Target, a plasmid stabilization system protein from Rahnella: MSATKSKITIEYLQTVKLSIDEIASFQTLQGNDPLKIINAVLDEFETKVKVFPLSCPVSPDLAALGIIKYRECNTLSGYRIIYTYDEPANLISVYVLLSQRQNVQALLFKKLIMG

Starting design, a 94-residue minibinder: EEEEEEEDDETDEERAARMRRFARFLRSAARGKARGEKPSERDKARLEEMFEYIVEILEAGSRTGGRAFRLAVGSPVDLLATRLLFSLLKFILA

Backbone model:
Amino acid sequence: MSATKSKITIEYLQTVKLSIDEIASFQTLQGNDPLKIINAVLDEFETKVKVFPLSCPVSPDLAALGIIKYRECNTLSGYRIIYTYDEPANLISVYVLLSQRQNVQALLFKKLIMG
Amino acid sequence: EEEEEEEDDETDEERAARMRRFARFLRSAARGKARGEKPSERDKARLEEMFEYIVEILEAGSRTGGRAFRLAVGSPVDLLATRLLFSLLKFILA
Repeated sequence: MSATKSKITIEYLQTVKLSIDEIASFQTLQGNDPLKIINAVLDEFETKVKVFPLSCPVSPDLAALGIIKYRECNTLSGYRIIYTYDEPANLISVYVLLSQRQNVQALLFKKLIMG
Repeated sequence: EEEEEEEDDETDEERAARMRRFARFLRSAARGKARGEKPSERDKARLEEMFEYIVEILEAGSRTGGRAFRLAVGSPVDLLATRLLFSLLKFILA
């Protein structure tokens, strides 16, 4: 049944607010529209996990610590989204959004002083 | 008789003190990572413990659904836990 997962609830923890603030600050400095970018990232994520909540692999970095309940969705735009799926509650909980591009540019900024 | 000094009897001051100790550990681990050091097995176990503890605090207080994020932060402990988890996840995922 293609519609069996339409009642999935998605919750965002307060840590996601910190993620969004960090992404928005970076994107504004780049001259981009942060609201458009963030909404597109969340749209891609929600569309994928609402169809198949376990479609993303367990986060390798967290698994290396023995923490195996957290999954990582990698969006086409280069964002890593960490979430869990509680099947009895049909609940997805989102913990953080991280931009891979920001991490690379943060390291380069430390060396090259882009300000 | 069961004792009433189980984990749910932890005061906010005790939780904050415990999280400040975690923050100190995380800062030390981050300095080591910047120097190219990898966490020991003991450090990994401690990171896992910190993660589980902090997440449990935040999940107990979470009521945000969908993209409508809670703007009202609860106690100072909730704010500290939020910032610490964010920092911890960035450390682990970097």

The site includes a helical stretch of the target running from Gln14 to Glu22, a largely hydrophobic patch around Leu62, Leu65 and Ile67, and strands carrying Arg80, Ile82, Val96 and Leu98. The binder faces it with its second and third helices and the loop between them. Every structure and every change in binding here comes from computation, with nothing measured in the lab. Each step mutates the parent sequence, the best binder so far.

Q: How does Asp78Phe alter the predicted interaction between binder and target?

A: It is greatly diminished. Asp78, in the binder's third helix, has no stable target contact, and the variant yields no reliable pose, so contacts cannot explain the loss.

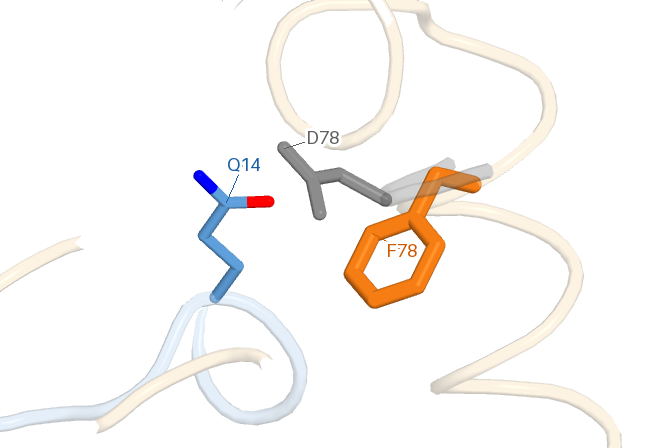
Asp78Phe near target Gln14, overlaid on the parent's pose, with the old side chain gray, the new one orange and target residues blue. Only one of the repeated predictions is pictured each time, with dashes for its possible hydrogen bonds; a bond that most other predictions lack is treated as absent in the text.

Q: Is Thr64Val+Phe86Met favourable or unfavourable for predicted binding?

A: Strongly unfavourable. In the binder's loop, Val64 gains a backbone hydrogen bond to target Tyr12. In the third helix, Phe86 lies against target Leu18, Ser19, Glu22 and Val96, and methionine loses Glu22. A flexible chain may cover this surface less well than a ring, but this step cannot separate the mutations.

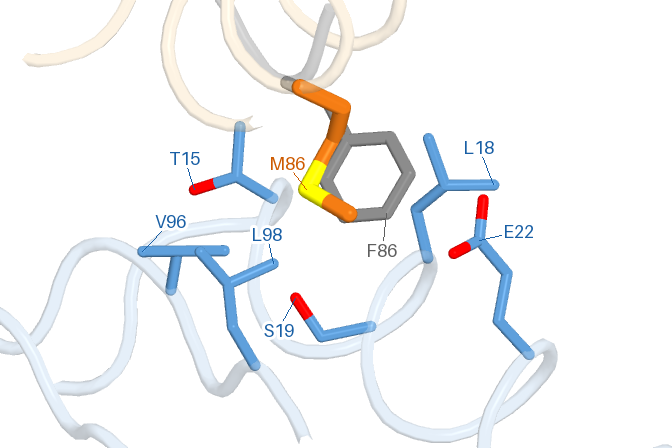
Phe86Met with target Leu18, Ser19, Glu22 and Val96.

Q: Which direction does the predicted affinity move with Phe51Tyr+Glu52Arg?

A: Sharply downward. Both sit in the second helix, where Phe51 nestles against target Leu62, Ile67 and Tyr70, while Glu52 has no lasting partner. A hydroxyl might be unwelcome in that greasy patch, but the variant's placement is too uncertain to blame either mutation.

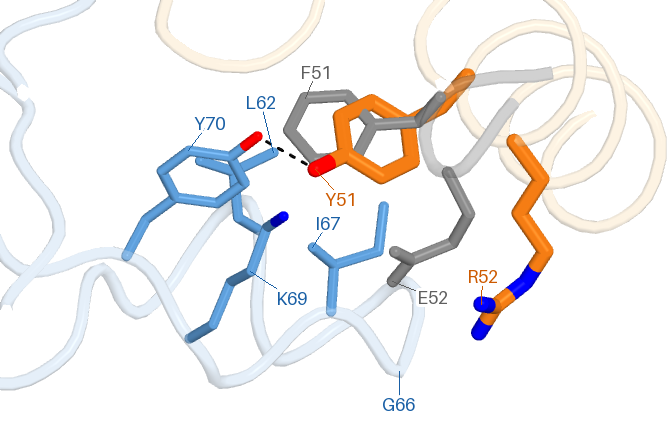
Phe51Tyr+Glu52Arg with target Leu62, Ile67 and Tyr70.

Q: Does Leu71Tyr+Leu93Lys make this a weaker binder in the model?

A: No, predicted binding is about unchanged. Loop residue 71 gives up only a glancing contact with target Lys17. Leu93, ending the third helix, rests on target Arg80, Ile82 and Leu98, with a backbone hydrogen bond to Arg80; lysine merely grazes Asp61 and Arg80. New contacts elsewhere, including binder Leu58 with target Thr15, may compensate. The parent sequence stays.

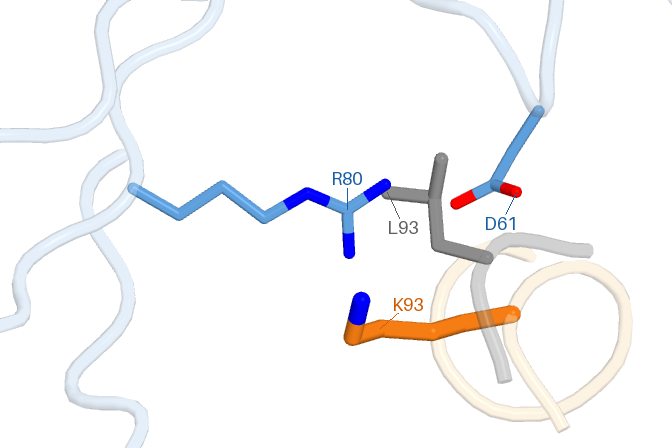
Leu93Lys with target Asp61 and Arg80, the old binder overlaid on the new pose.

Q: What does Phe69Ile+Lys90Tyr do to the modelled interaction?

A: It weakens it greatly. In the loop, Phe69 touches target Tyr12, Val16 and Ile20, and isoleucine keeps only Ile20. In the third helix, Lys90 forms a salt bridge with target Glu22 and leans on Leu98. Uncharged tyrosine instead meets target Gln105, Ala106 and Phe109, and these new contacts apparently fail to repay the combined losses.

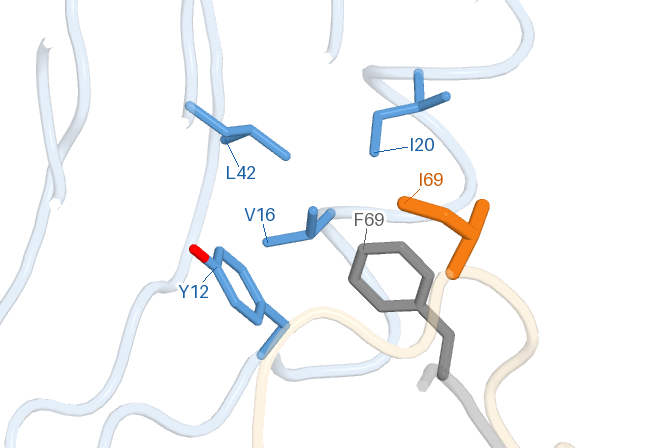
Phe69Ile with target Tyr12, Val16, Ile20 and Leu42.

Q: Would Glu48Lys+Thr64Asp be expected to favour binding or hinder it?

A: Neither; it looks neutral. In the second helix, Lys48 keeps the glutamate's contact with target Ile67 and adds Gly66. Asp64 makes the same backbone bond to target Tyr12 that valine made, while binder Lys90 loses target Leu98. Neither mutation is kept.

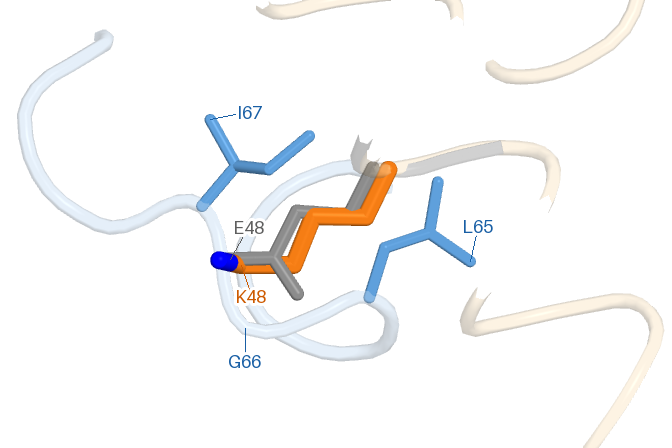
Glu48Lys with target Leu65, Gly66 and Ile67.

Q: Where does the computed affinity go with Glu48Lys alone?

A: It stays essentially put, as does the parent sequence. Lysine again touches target Gly66 and Ile67. Since reversing the charge matters so little, the contact probably relies on the carbon stretch both side chains share.

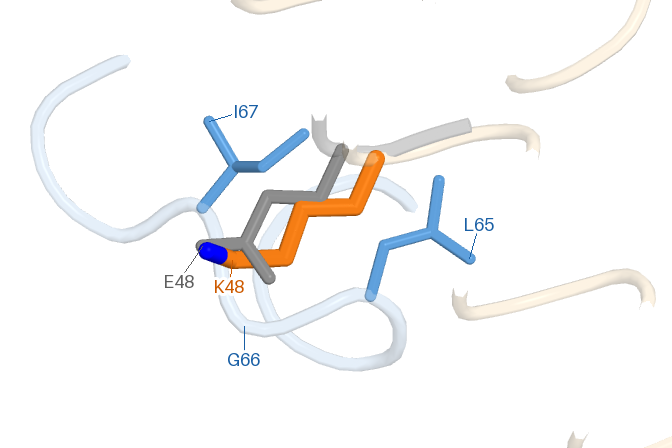
Glu48Lys alone, beside target Leu65, Gly66 and Ile67.

Q: Is the binder predicted to be weaker with Lys90Arg?

A: Yes, much weaker. Arginine keeps the positive charge, yet the salt bridge to target Glu22 disappears, and it only brushes Leu98 and Asn103. Its longer reach and broad, flat tip may fit this spot less well.

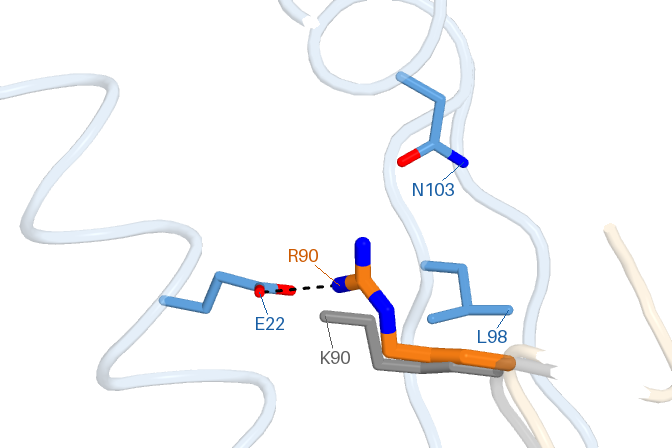
Lys90Arg with target Glu22, Leu98 and Asn103.

Q: How does Arg67Lys alter the predicted interaction?

A: It leaves it about the same. From the loop, Arg67 forms salt bridges with target Asp43 and Glu46 and a hydrogen bond to the backbone of Leu42. Lysine loses all of these and just skims target Ile10 and Glu11, so those impressive contacts seem to contribute little. The parent sequence stands.

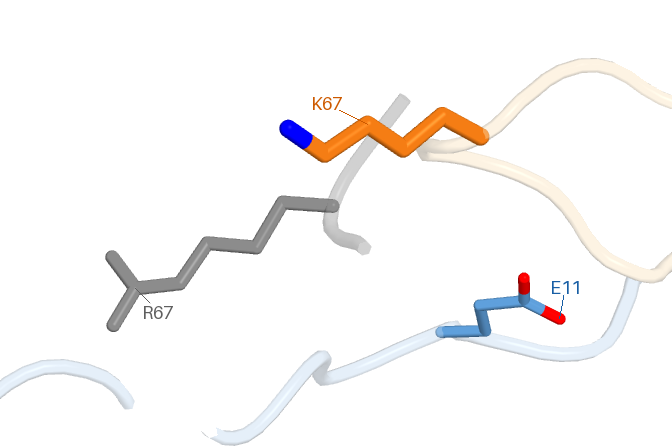
Arg67Lys near target Glu11, the old binder overlaid on the new pose.

Q: Is Leu93Trp favourable or unfavourable for modelled binding?

A: Unfavourable. Tryptophan retains target Arg80, Ile82 and Leu98 and adds Asp61, but the backbone hydrogen bond goes. Along the same helix, binder Thr82 loses target Gln14 and binder Phe86 loses target Val96. The bulky ring may nudge the helix out of place.

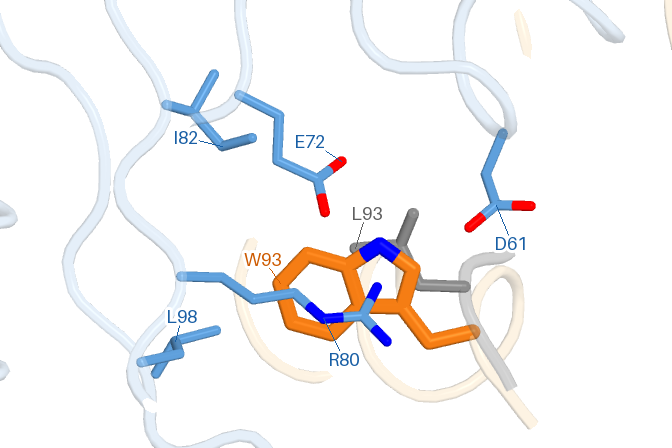
Leu93Trp with target Asp61, Arg80, Ile82 and Leu98, the old binder overlaid on the new pose.

Q: Which way does the expected affinity move with Arg67Lys+Lys90Arg?

A: Downward. Lys67 finds no consistent partner, while Arg90 this time keeps both the salt bridge to target Glu22 and the contact with Leu98. The single mutations point to Arg90 as the likelier cost, but a broken salt bridge cannot be the whole explanation.

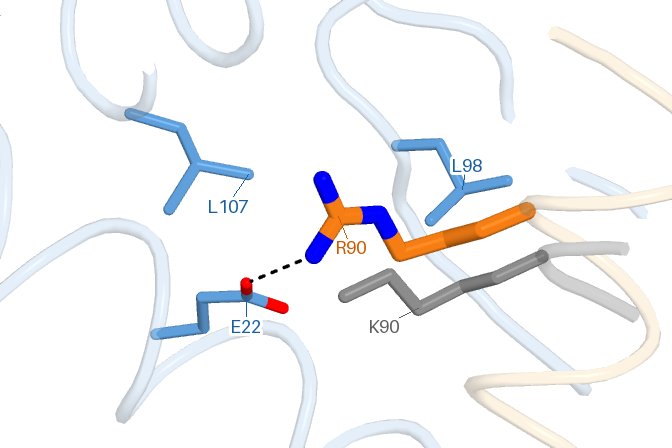
Lys90Arg with target Glu22, Leu98 and Leu107.

Q: Does Ser62Gln make this a weaker binder, as predicted?

A: No, a stronger one in the model, and it becomes the parent sequence. Ser62, in the loop, has no regular contact, whereas the longer glutamine just reaches target Gln14. Binder Arg63 also gains a salt bridge with target Glu11, and binder Arg67 a hydrogen bond to target Asn39. The benefit may come from a better-seated loop more than from glutamine's own light touch.

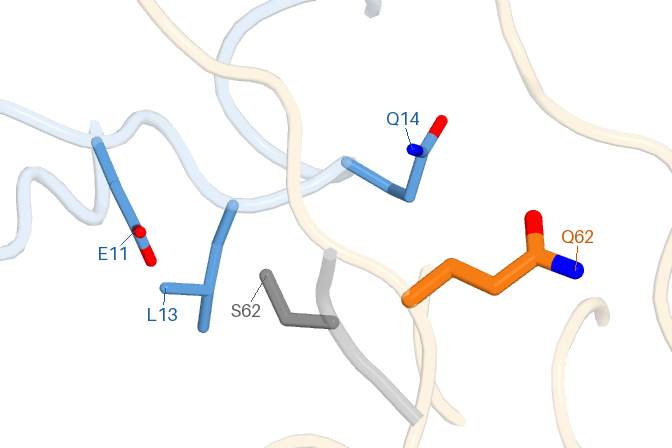
Ser62Gln with target Glu11, Leu13 and Gln14.

Q: How does Phe86Met, on its own, alter the computed interaction?

A: It is greatly diminished. Methionine holds target Leu18, Ser19 and Glu22 but loses Val96. Isolated like this, the mutation suggests that the broad, rigid ring is needed to span the target's helix and neighbouring strand.

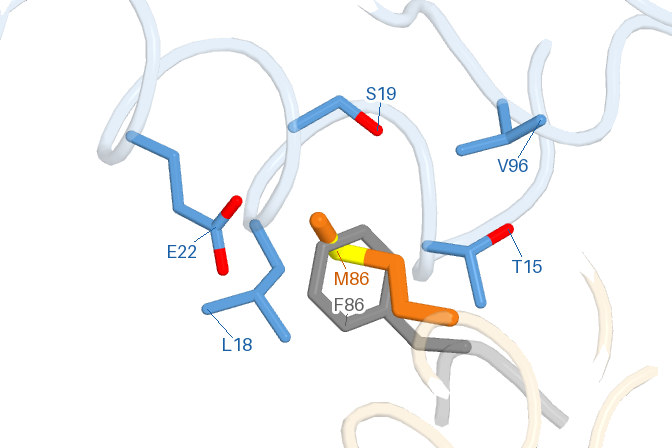
Phe86Met with target Leu18, Ser19, Glu22 and Val96.

Q: Is Leu93Arg expected to be favourable or unfavourable for binding?

A: Unfavourable. Arginine gains salt bridges with target Asp61 and Glu72, but leaves Ile82 and Leu98 and brings its charge close to target Arg80. Repulsion may contribute. Lost packing alone is a doubtful explanation, since the lysine variant gave up that packing too and held level.

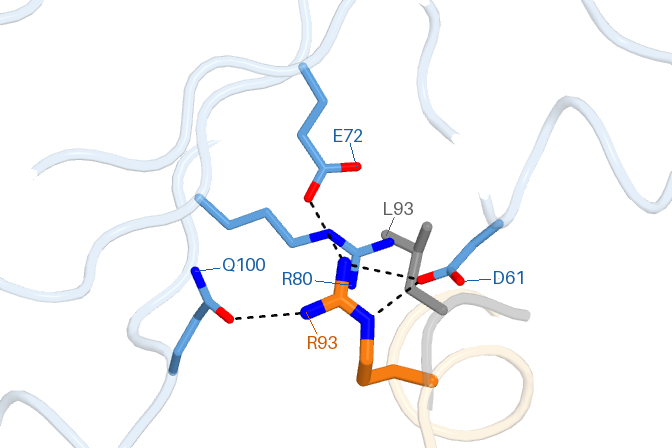
Leu93Arg with target Asp61, Glu72 and Arg80, the old binder overlaid on the new pose.

Q: Which direction does the predicted affinity take with Phe69Pro+Asp78Phe?

A: Upward, and both mutations enter the parent sequence. Proline abandons the contacts of Phe69 with target Tyr12, Val16, Ile20 and Leu42, while Phe78 settles against target Gln14. The pose shifts: binder Leu58 and Gln62 meet target Leu13, Gln62 hydrogen-bonds to the backbone of target Tyr12, and binder Arg63 loses its salt bridge.

Asp78Phe alone fared very badly in the starting design, so its effect seems to depend on context. Proline restricts the backbone and may reshape the loop to suit the ring, but Gln62 is also present now, and neither mutation can claim sole credit.

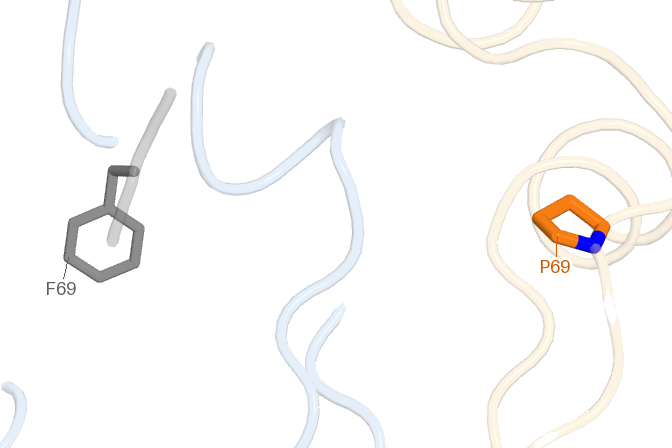
Phe69Pro, the old binder overlaid on the new pose, with no target residue close enough to draw.

Q: Does Val73Pro+Ile92Leu weaken the modelled binding?

A: No, it is roughly unchanged, and the parent sequence remains. Loop residue 73 loses only a faint contact with target Gln14. In the third helix, Leu92 keeps the isoleucine's hydrophobic partners, target Leu62 and Leu65, while binder Leu93 takes up the contact with target Asp61.

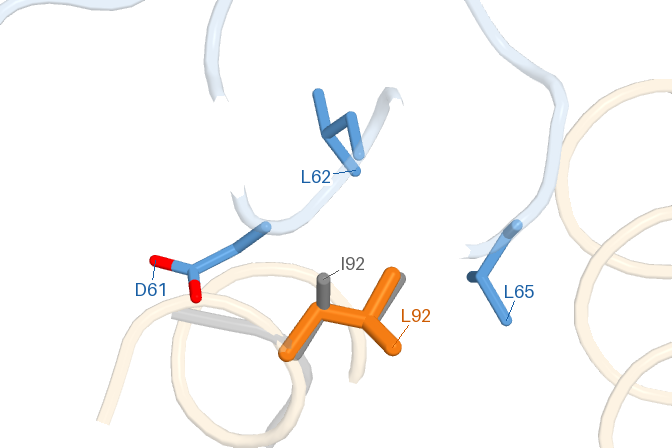
Ile92Leu with target Asp61, Leu62 and Leu65.

Q: How does Leu58Ile+Ile92Leu alter the predicted interaction?

A: It is diminished. Leu92 behaves as before. In the second helix, Leu58 lies against target Leu13, but isoleucine, which branches nearer the backbone, loses it and hardly reaches Thr15. That makes position 58 the likelier cause, though it is not tested alone.

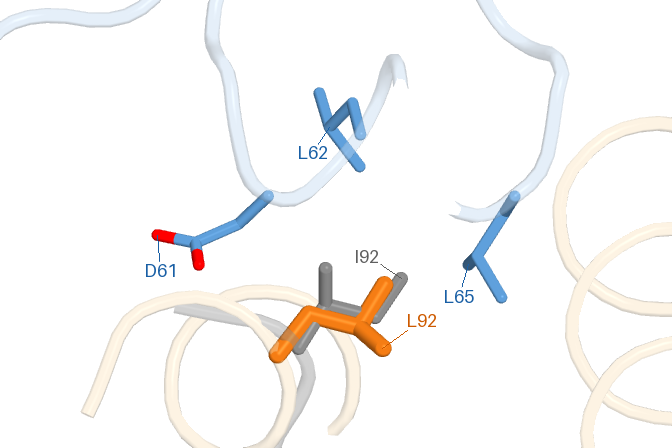
Ile92Leu beside target Asp61, Leu62 and Leu65.

Q: On the current parent sequence, is Phe86Met favourable or unfavourable for predicted binding?

A: Unfavourable. Methionine touches target Thr15 and Leu18 but gives up Ser19, Glu22 and Val96, and binder Leu58 loses target Leu13. The missing contacts differ among the methionine variants, yet each covers less of the ring's footprint.

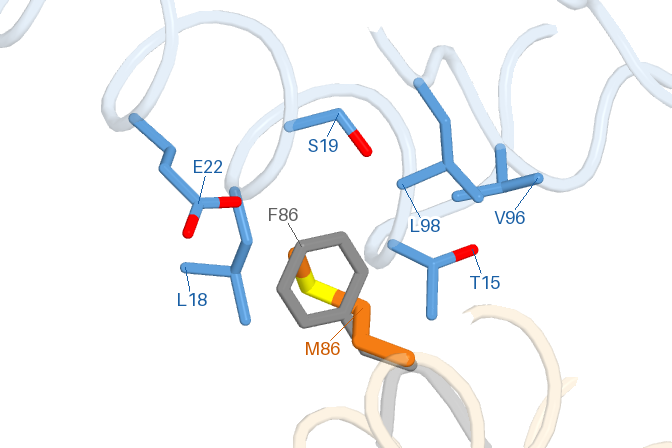
Phe86Met with target Thr15, Leu18, Ser19, Glu22 and Val96.

The best design overall carries Ser62Gln+Phe69Pro+Asp78Phe, with a confidently modelled interface and better predicted binding than the start: EEEEEEEDDETDEERAARMRRFARFLRSAARGKARGEKPSERDKARLEEMFEYIVEILEAGQRTGGRAPRLAVGSPVFLLATRLLFSLLKFILA

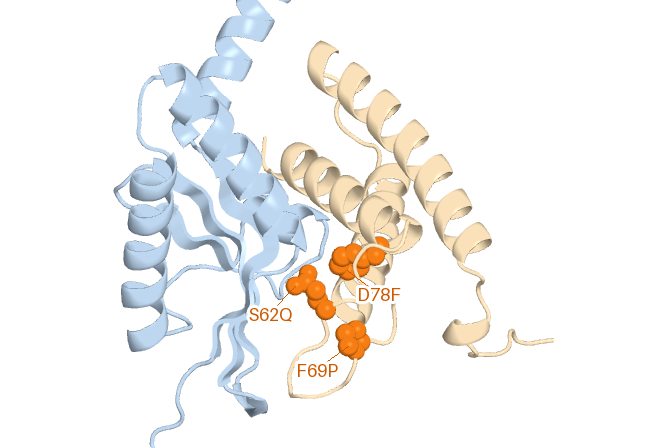
The whole final complex, target pale blue and binder pale orange, with side chains that differ from the start as orange spheres.

So what does this target want? The predictions favour a binder whose third helix presents an aromatic ring at 86, across target Leu18, Ser19, Glu22 and Val96, and lysine at 90, beside target Glu22. They favour leucine at 93, and either isoleucine or leucine at 92 against target Leu62 and Leu65. Binder Thr82, Leu85 and Leu89 complete this face, though they go untested.

On the second helix, the predictions favour keeping Phe51 in the hydrophobic patch and Leu58 against target Leu13, both on the evidence of paired mutations. Near target Tyr12 to Gln14, they favour glutamine at binder position 62, able to hydrogen-bond to the backbone, with Pro69 and Phe78 taken together. Binder positions 48 and 67 appear tolerant of the swaps tried.

The changes to avoid, by these predictions, are methionine at 86, arginine at 90, tryptophan or arginine at 93, and Asp78Phe by itself in the starting design.